This site on a putative centrin from Euglenozoa poses a problem of mixed chemistry: its helices present phenylalanine, leucine and methionine side chains alongside charged ones. A nanobody must cover the greasy surface without leaving those charges stranded from water or a partner.

Target sequence: MAALTDEQIREAFNLFDADGSGAIDAEEMALAMKGLGFGDLPRDEVERTVRSMNTNANGLIEYGEFERMVKSRMAQKDSPEEVLKAFQLFDLDKKGKISFANLKEVAKLLGENPGDDVLQEMIAEADEDGDGEVSFEEFKSVMMQMRGK

Starting nanobody: QVQLVESGGGLVQPGGSLRLSCVASGFRYNLFFRYSMGWFRQAPGKEREGLSRISLGSDGSTSYSDSVKGRFTISRDNAKNTVYLQMNSLKPEDTAVYYCARFDTLVGTSIEYEYWGQGTQVTVSS

This is the structural model for those sequences.
């Protein structure tokens, strides 16, 4: 799913907030999510999602909470295809690993000049098995660290 | 772990100036991501509004909302992991909590991670 703008999120919510109260129910939330491209959510997933949300006194979902949930879901919906696409931009030799030489070349293509020390430190931090290159699994681990920190 | 700490807020008269600072700590450079930082504000009873954003990459590109263009200037000092917001010609309407944010975007994708500071109060009143 491409990145969603604040306007798109608001438009999806407003479609189901027919009375303009600023709140929608769980079924409307699921439909708004579908309209944003998250597909049909199974009933048990909808129920779990609503339980994790702060609802108002009537059990309804207010816009701010809907927005927070959508943005959280966008971050969790890192497409494996998008992650692989990013990895492949760096794996210039198509060997399944990113070398120091690959990093230097990509930095140049991106108009960056971080210096050899910085790139070597980057590899050292990502290189869990000590082979001096960054595998796809190690690349994914870097992304997990960025989320958790 | 990345942390953002704003400072420089306070009380100022209309027409006055303030300079906000945001220091990022726990940051580690990683070529897999493009980095930017920005300033946002939220007044009581209003939605949070984006004000300005600056790239931390080599080009240092900036952008501004129409509401502050010409009055506010974003700048950075990458060596200090700090971004600034120079606010001139302040108006009572600028009264808000000001937030610093950082965005880490995975190169070649729309995947973006965001980090937020706690905010600093700016009050413009006579």
């Amino acid at each position: 799913m491409a990145a969603l703008t604040d306007e798109q999120i608001r438009e999806a919510f407003n479609l189901f907030d027919a009375d303009g109260s600023g709140a929608i129910d769980a079924e409307e939330m699921a439909l708004a999510m579908k309209g944003l491209g998250f597909g049909d959510l199974p009933r048990d997933e909808v129920e779990r999602t609503v339980r994790s949300m702060n609802t108002n006194a009537n059990g309804l979902i207010e816009y701010g909470e809907f927005e927070r949930m959508v943005k959280s879901r966008m971050a969790q919906k890192d497409s494996p295809e998008e992650v692989l696409k990013a990895f492949q931009l760096f794996d210039l030799d198509k060997k399944g690993k990113i070398s120091f030489a690959n990093l230097k070349e990509v930095a140049k293509l991106l108009g960056e000049n971080p210096g050899d020390d910085v790139l070597q430190e980057m590899i050292a931090e990502a290189d869990e098995d000590g082979d001096g290159e960054v595998s796809f699994e190690e690349f994914k681990s870097v992304m997990m660290q960025m989320r958790g920190k | 772990q990345v942390q953002l700490v704003e400072s420089g807020g306070g009380l100022v008269q209309p027409g006055g100036s303030l300079r906000l600072s945001c220091v990022a700590s726990g940051f580690r450079y990683n070529l897999f991501f493009r980095y930017s930082m920005g300033w946002f504000r939220q007044a009581p009873g209003k939605e949070r509004e984006g004000l300005s954003r600056i790239s931390l990459g080599s080009d240092g590109s900036t952008s501004y909302s129409d509401s502050v263009k010409g009055r506010f200037t974003i700048s950075r000092d990458n060596a200090k992991n700090t971004v600034y917001l120079q606010m001139n010609s302040l108006k009572p309407e600028d009264t808000a909590v000001y937030y610093c944010a950082r965005f880490d975007t995975l190169v070649g994708t729309s995947i973006e991670y965001e980090y937020w500071g706690q905010g600093t109060q700016v009050t413009v009143s006579s």

All structures and binding changes here are computed from modelled interfaces, not measured. Numbering runs sequentially along each chain, without an antibody scheme.

Initially, the binder's CDR1 places Leu31 and Phe32 against target Phe90 and Met122, while CDR3 reaches target residues including Asp78, Ala86 and Met146. Each design applies its swaps to the parent sequence, meaning the best so far.

## Design 1: position 107

V107P is predicted to bind much more weakly. In the parent sequence, this CDR3 valine rests against target Phe90 and Leu110; with proline, the binder cannot be placed reliably. Proline restricts the backbone, which may not suit the loop as it currently stands.

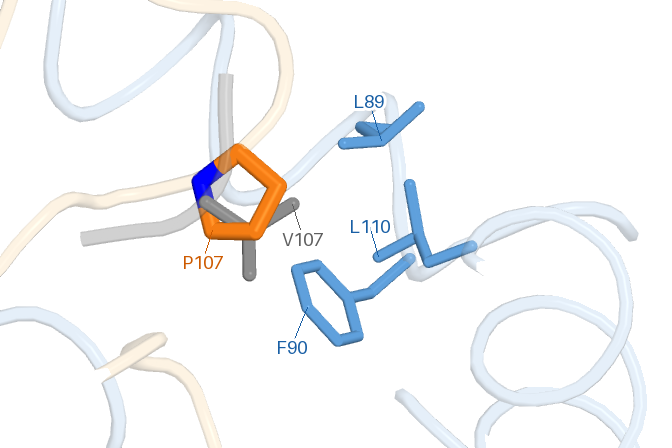
V107P near target Leu89, Phe90 and Leu110, with the old side chain gray, the new one orange and target residues blue. These views use one predicted model apiece and draw its polar contacts as dashes; a bond that most other predictions lack is treated as absent in the text.

## Design 2: positions 31, 32 and 34

L31F+F32N+R34K ranks far lower. Binder Leu31 normally touches target Phe90, Leu103, Ala107 and Met122, and binder Phe32 meets target Phe90, Ile98, Met122 and Phe139. No dependable pose emerges. Polar asparagine seems ill suited to such oily surroundings, though the swaps cannot be separated.

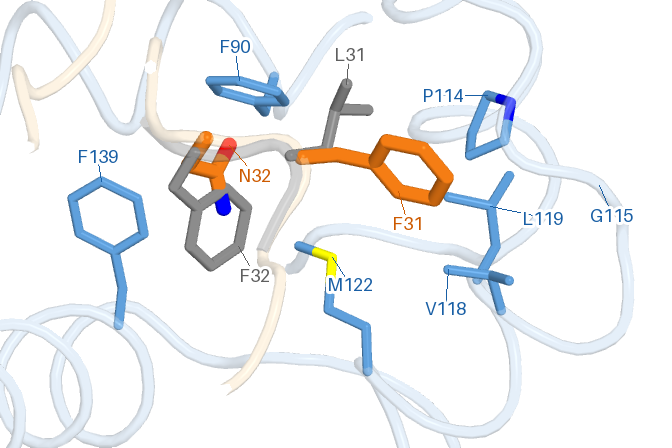
F32N and L31F, overlaid on the parent's pose, near target Phe90, Met122 and Phe139.

## Design 3: position 33

F33I is predicted to be deleterious. Either side chain at this CDR1 position touches target Met146, and binder Phe32 even gains target Leu103, so the contacts do not explain the drop. Perhaps an aromatic face suits the methionine sulfur better.

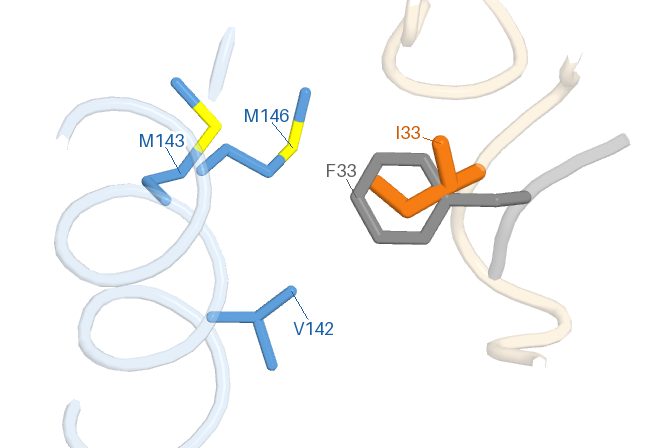
F33I beside target Val142, Met143 and Met146.

## Design 4: across CDR1

With R28T+L31P+R34P+Y35Q, predicted binding is much weaker and the pose uncertain. The swaps remove binder Arg28, which pairs with target Glu125, and the well-packed Leu31. Arg34 and Tyr35 only graze the target, but two new prolines could distort their loop.

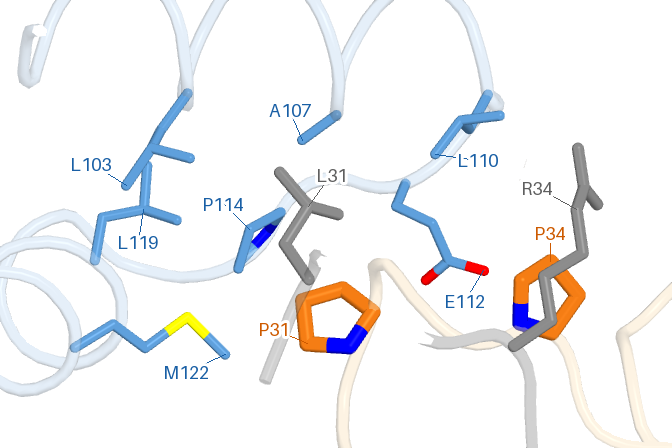
L31P and R34P near target Leu103, Ala107, Leu110 and Met122.

## Design 5: positions 36, 106 and 107

S36T+L106P+V107P is predicted to bind more tightly and becomes the parent sequence. The prolines inherit their predecessors' partners: target Ala86 and Met143 for Pro106, target Phe90 and Leu110 for Pro107. Binder position 36 makes no lasting contact either way. Binder Thr109 moves from target Glu82 to Lys85, binder Ser110 gains a hydrogen bond to that glutamate, and framework Val2 reaches target Lys149.

Since V107P alone ranks far lower, its effect depends on its companions. Adjacent prolines may favor a loop shape that one cannot, although S36T could also contribute.

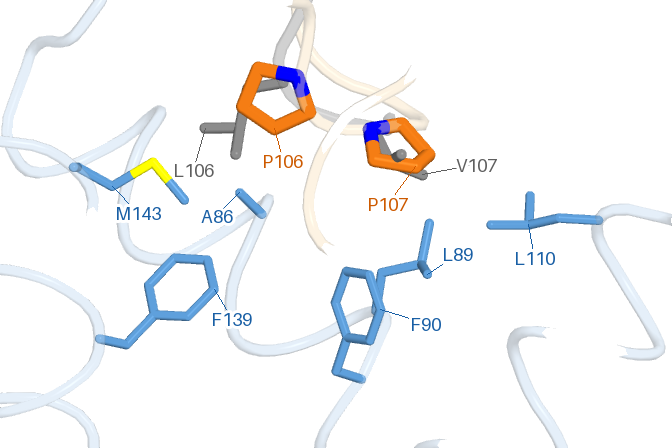
L106P and V107P with target Ala86, Phe90, Leu110 and Met143.

## Design 6: position 35

Y35P ranks higher and is carried forward. Neither residue at this CDR1 position steadily touches the target. Elsewhere, binder Pro107 gains target Leu89, while CDR2's Ser58 loses its side-chain hydrogen bond to target Glu112. The benefit is presumably indirect, perhaps through loop shape.

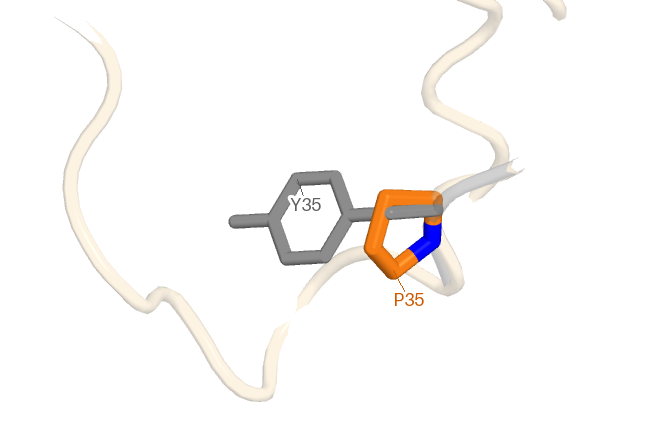
Y35P, with the old binder overlaid on the new pose and no target residue near enough to draw.

## Design 7: positions 61, 107 and 111

S61A+P107V+I111V is predicted to be strongly deleterious. Binder Val107 keeps target Phe90 but gives up Leu89 and Leu110. Binder Ile111 covers target Asp78, Glu82 and Val83, whereas the shorter valine merely brushes Asp78. The binder also shifts position. As its residue 61 stays out of steady contact, thinner CDR3 packing is the likelier cause.

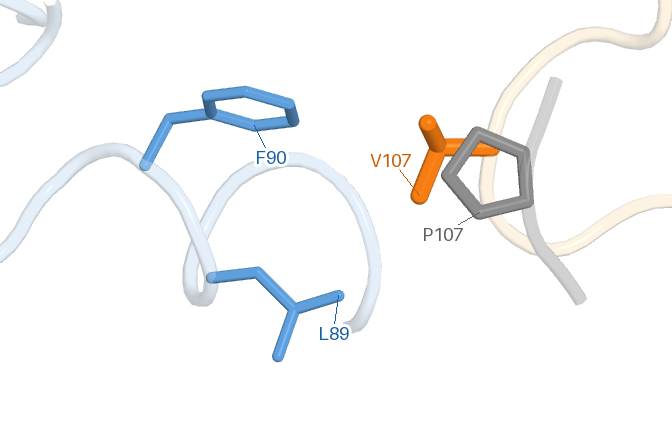
P107V near target Leu89 and Phe90, with the old binder overlaid on the new pose.

## Design 8: position 30 and CDR3

N30M+P106M+T109M+S110K ranks far below the parent sequence, with no trustworthy pose. Long methionines replace compact binder residues, including Pro106 and Thr109 against target Ala86. Lysine might complement target Glu82, but it removes the serine hydroxyl bonded there. Crowding or a loosened loop could be responsible.

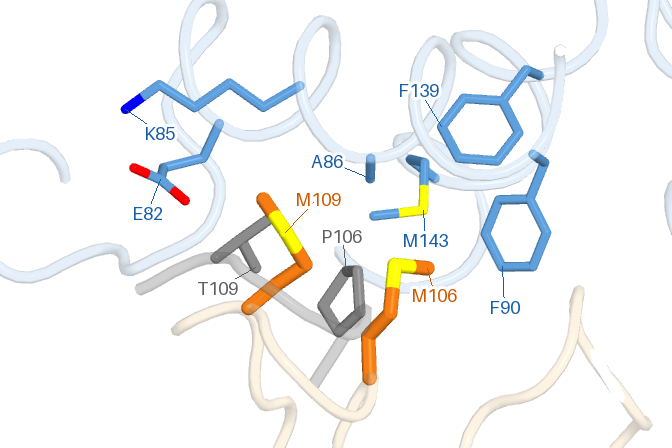
P106M and T109M near target Lys85, Ala86 and Met143.

## Design 9: all three loops

Predicted binding tightens with R28T+M37S+S61A+D104E, and all four swaps join the parent sequence. Binder Thr28 forfeits arginine's salt bridges to target Glu121 and Glu125, so these appear dispensable. Binder positions 37 and 61 still lack stable contacts, and Glu104 lies against target Met146 as aspartate does. Binder Arg34 gains a hydrogen bond to the backbone of target Leu110, which may help, but no single swap can be credited.

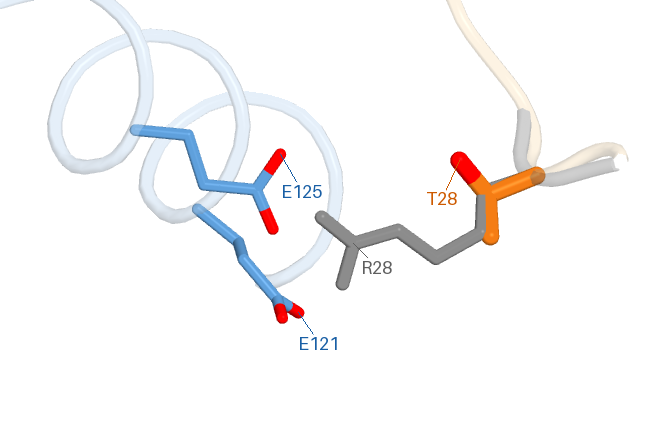
R28T beside target Glu121 and Glu125.

## Design 10: position 34

R34T is predicted to bind more weakly. Binder Arg34 lies against target Leu110, bonds to its backbone and forms a salt bridge with target Glu112. Short, neutral threonine keeps none of this, and binder Pro107 loses target Leu89. Arginine's reach and charge probably both matter.

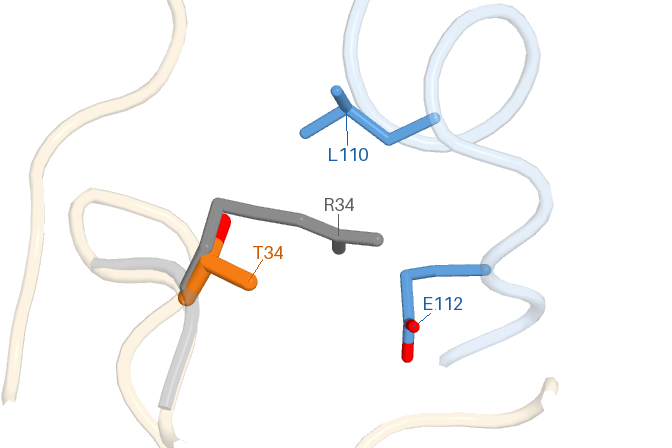
R34T beside target Leu110 and Glu112.

## Design 11: asparagine at 113

Y113N ranks much lower. This CDR3 tyrosine hydrogen-bonds to target Asp78 and lies against Met143, Met146 and Arg147; asparagine only skims the methionines. Binder Arg34, Glu104 and Pro107 lose contacts too, suggesting that the ring helps seat both loops.

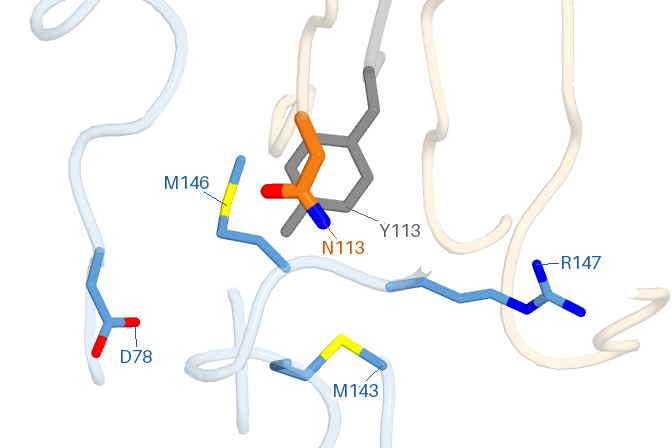
Y113N among target Asp78, Met143, Met146 and Arg147.

## Design 12: positions 30 to 32 and 107

N30Q+L31I+F32L+P107A is predicted to be highly deleterious, and its placement is unresolved. In the parent sequence, Phe32 contacts target Phe90, Ile98, Leu103, Met122, Val134 and Phe139, a pocket leucine may underfill. The swaps largely preserve polarity, which points to side-chain shape or loop geometry.

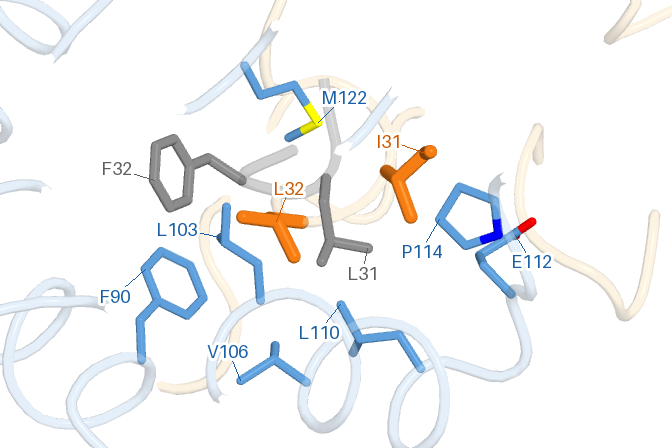
F32L and L31I near target Phe90, Leu103 and Met122.

## Design 13: positions 31, 32, 58 and 111

Much weaker binding is predicted for L31R+F32D+S58H+I111L, which finds no convincing pose. Burying charges among target Phe90, Leu103 and Met122 should be costly. The other swaps may also disturb binder Ser58's backbone bond to target Glu112 and binder Ile111's packing.

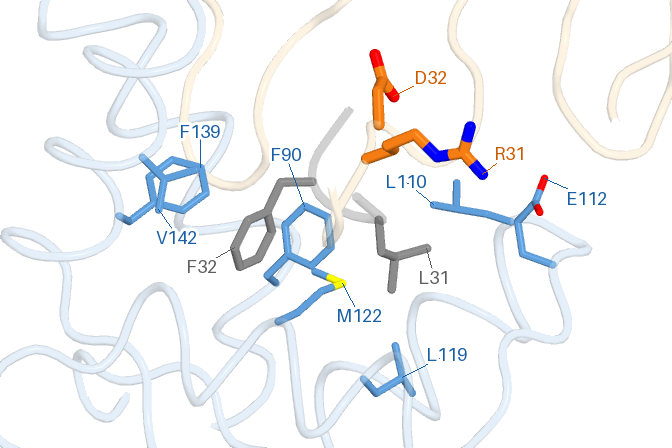
L31R and F32D, overlaid on the parent's pose, near target Phe90, Met122 and Phe139.

## Design 14: positions 31, 32 and 107

L31V+F32M+P107V ranks far lower. Binder Val31 retains target Ala107 and Met122 but no longer reaches Phe90, Leu103 or Glu112. Binder Met32 loses target Ile98, Met122 and Val134. Binder Val107 keeps proline's partners, although Pro106 leaves target Ala86 and Arg34 leaves target Leu110. An incompletely filled pocket is a plausible contributor.

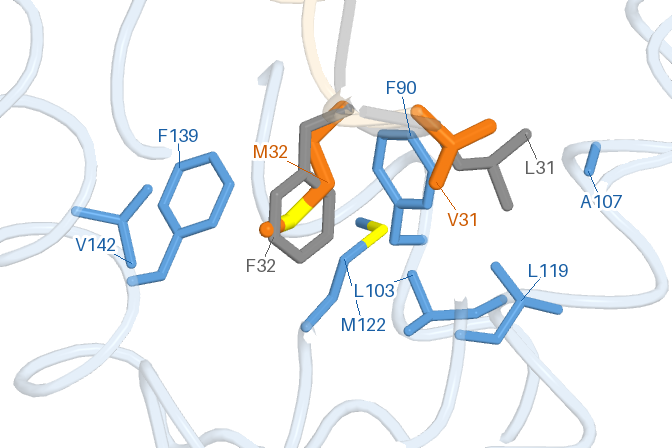
F32M and L31V among target Phe90, Leu103, Ala107, Met122 and Phe139.

## Design 15: aspartate at 113

Y113D is predicted to bind far more weakly. Of tyrosine's target partners, only Met146 remains, and the new carboxylate may be repelled by target Asp78. Binder Leu31 gains target Val106, but binder Arg34 and Ser58 lose hydrogen bonds. Because neutral asparagine also ranks much lower, losing tyrosine is a simpler explanation than charge.

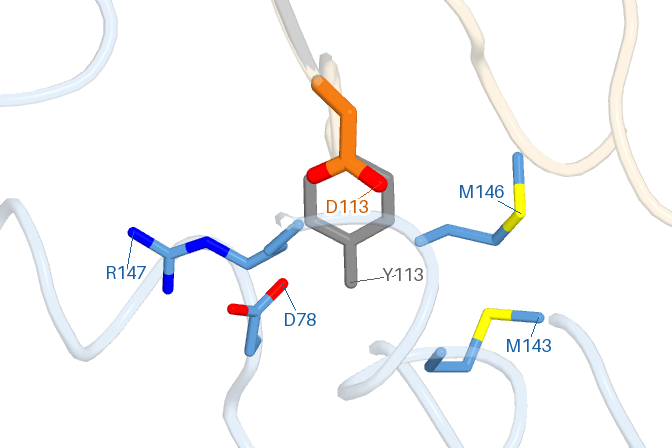
Y113D near target Asp78, Met146 and Arg147, with the old binder overlaid on the new pose.

## Design 16: positions 29, 31 and 32

Y29L+L31F+F32Y ranks much lower and yields no reliable complex. The binder loses the ring that covers target Pro114 and Val118, while adding bulk at 31 and a hydroxyl at 32. The nonpolar pocket may tolerate neither addition, though none of these swaps is tested alone.

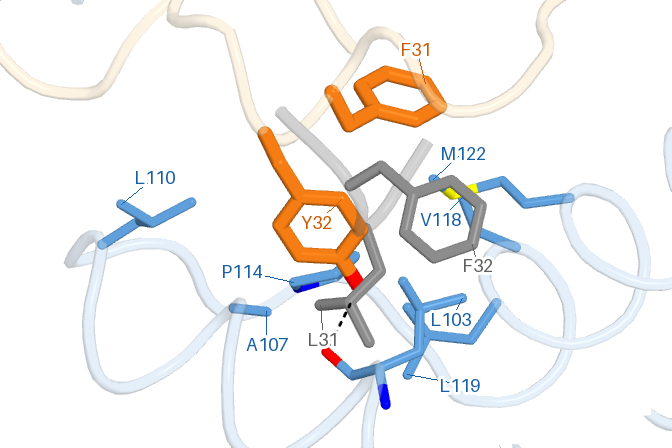
F32Y and L31F near target Leu103, Ala107 and Met122.

## Design 17: positions 32, 111 and 113

F32V+I111D+Y113S is predicted to be severely deleterious, leaving the binding mode undefined. Two extensively packed binder rings disappear together, and aspartate replaces an isoleucine beside target Asp78 and Glu82. Lost packing and charge repulsion could both contribute.

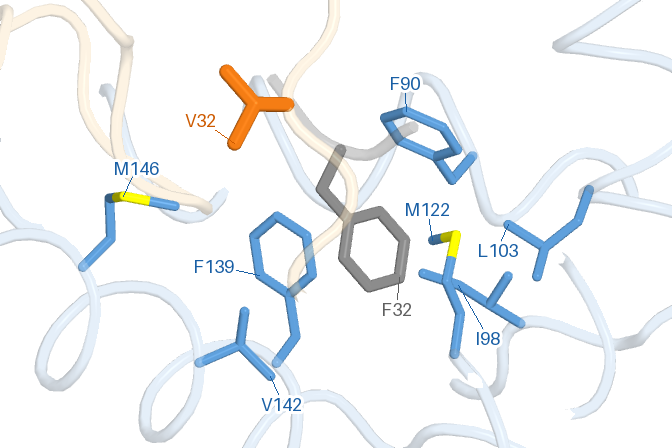
F32V, overlaid on the parent's pose, among target Phe90, Ile98, Met122 and Phe139.

## What the predictions favor

Design 9 is the best overall and ranks far higher than the start, carrying R28T+Y35P+S36T+M37S+S61A+D104E+L106P+V107P.

Final nanobody: QVQLVESGGGLVQPGGSLRLSCVASGFTYNLFFRPTSGWFRQAPGKEREGLSRISLGSDGATSYSDSVKGRFTISRDNAKNTVYLQMNSLKPEDTAVYYCARFETPPGTSIEYEYWGQGTQVTVSS

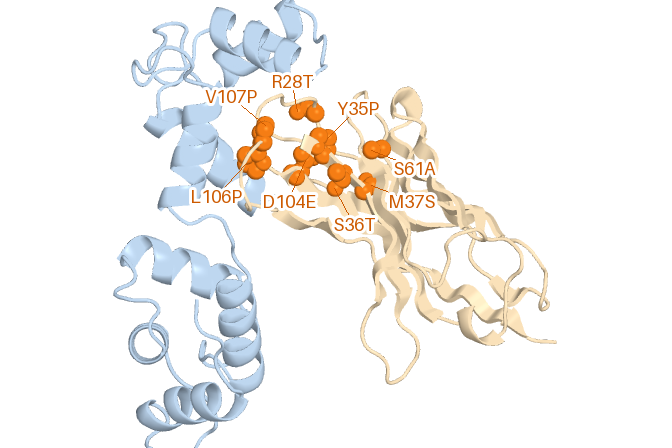
The final complex, with the target pale blue, the binder pale orange and changed side chains as orange spheres.

The predictions favor closely fitted hydrophobic side chains: binder Leu31 and Phe32 in the pocket around target Phe90 and Met122, and binder Phe33 against target Met146. In CDR3, they favor Pro106 and Pro107 together, an isoleucine at 111, and a tyrosine at 113 that spans the target's methionines while bonding to its Asp78. At the polar edge, binder Arg34 suits target Glu112 and binder Ser110 suits target Glu82, whereas the salt bridges from binder position 28 can go. Proline at 35 helps without steady contact.

They disfavor small polar replacements for binder Tyr113, threonine at 34, and proline at 107 introduced alone. Every design altering binder 31 or 32 ranks far lower, whether the replacement is charged, larger or smaller, though always alongside other swaps.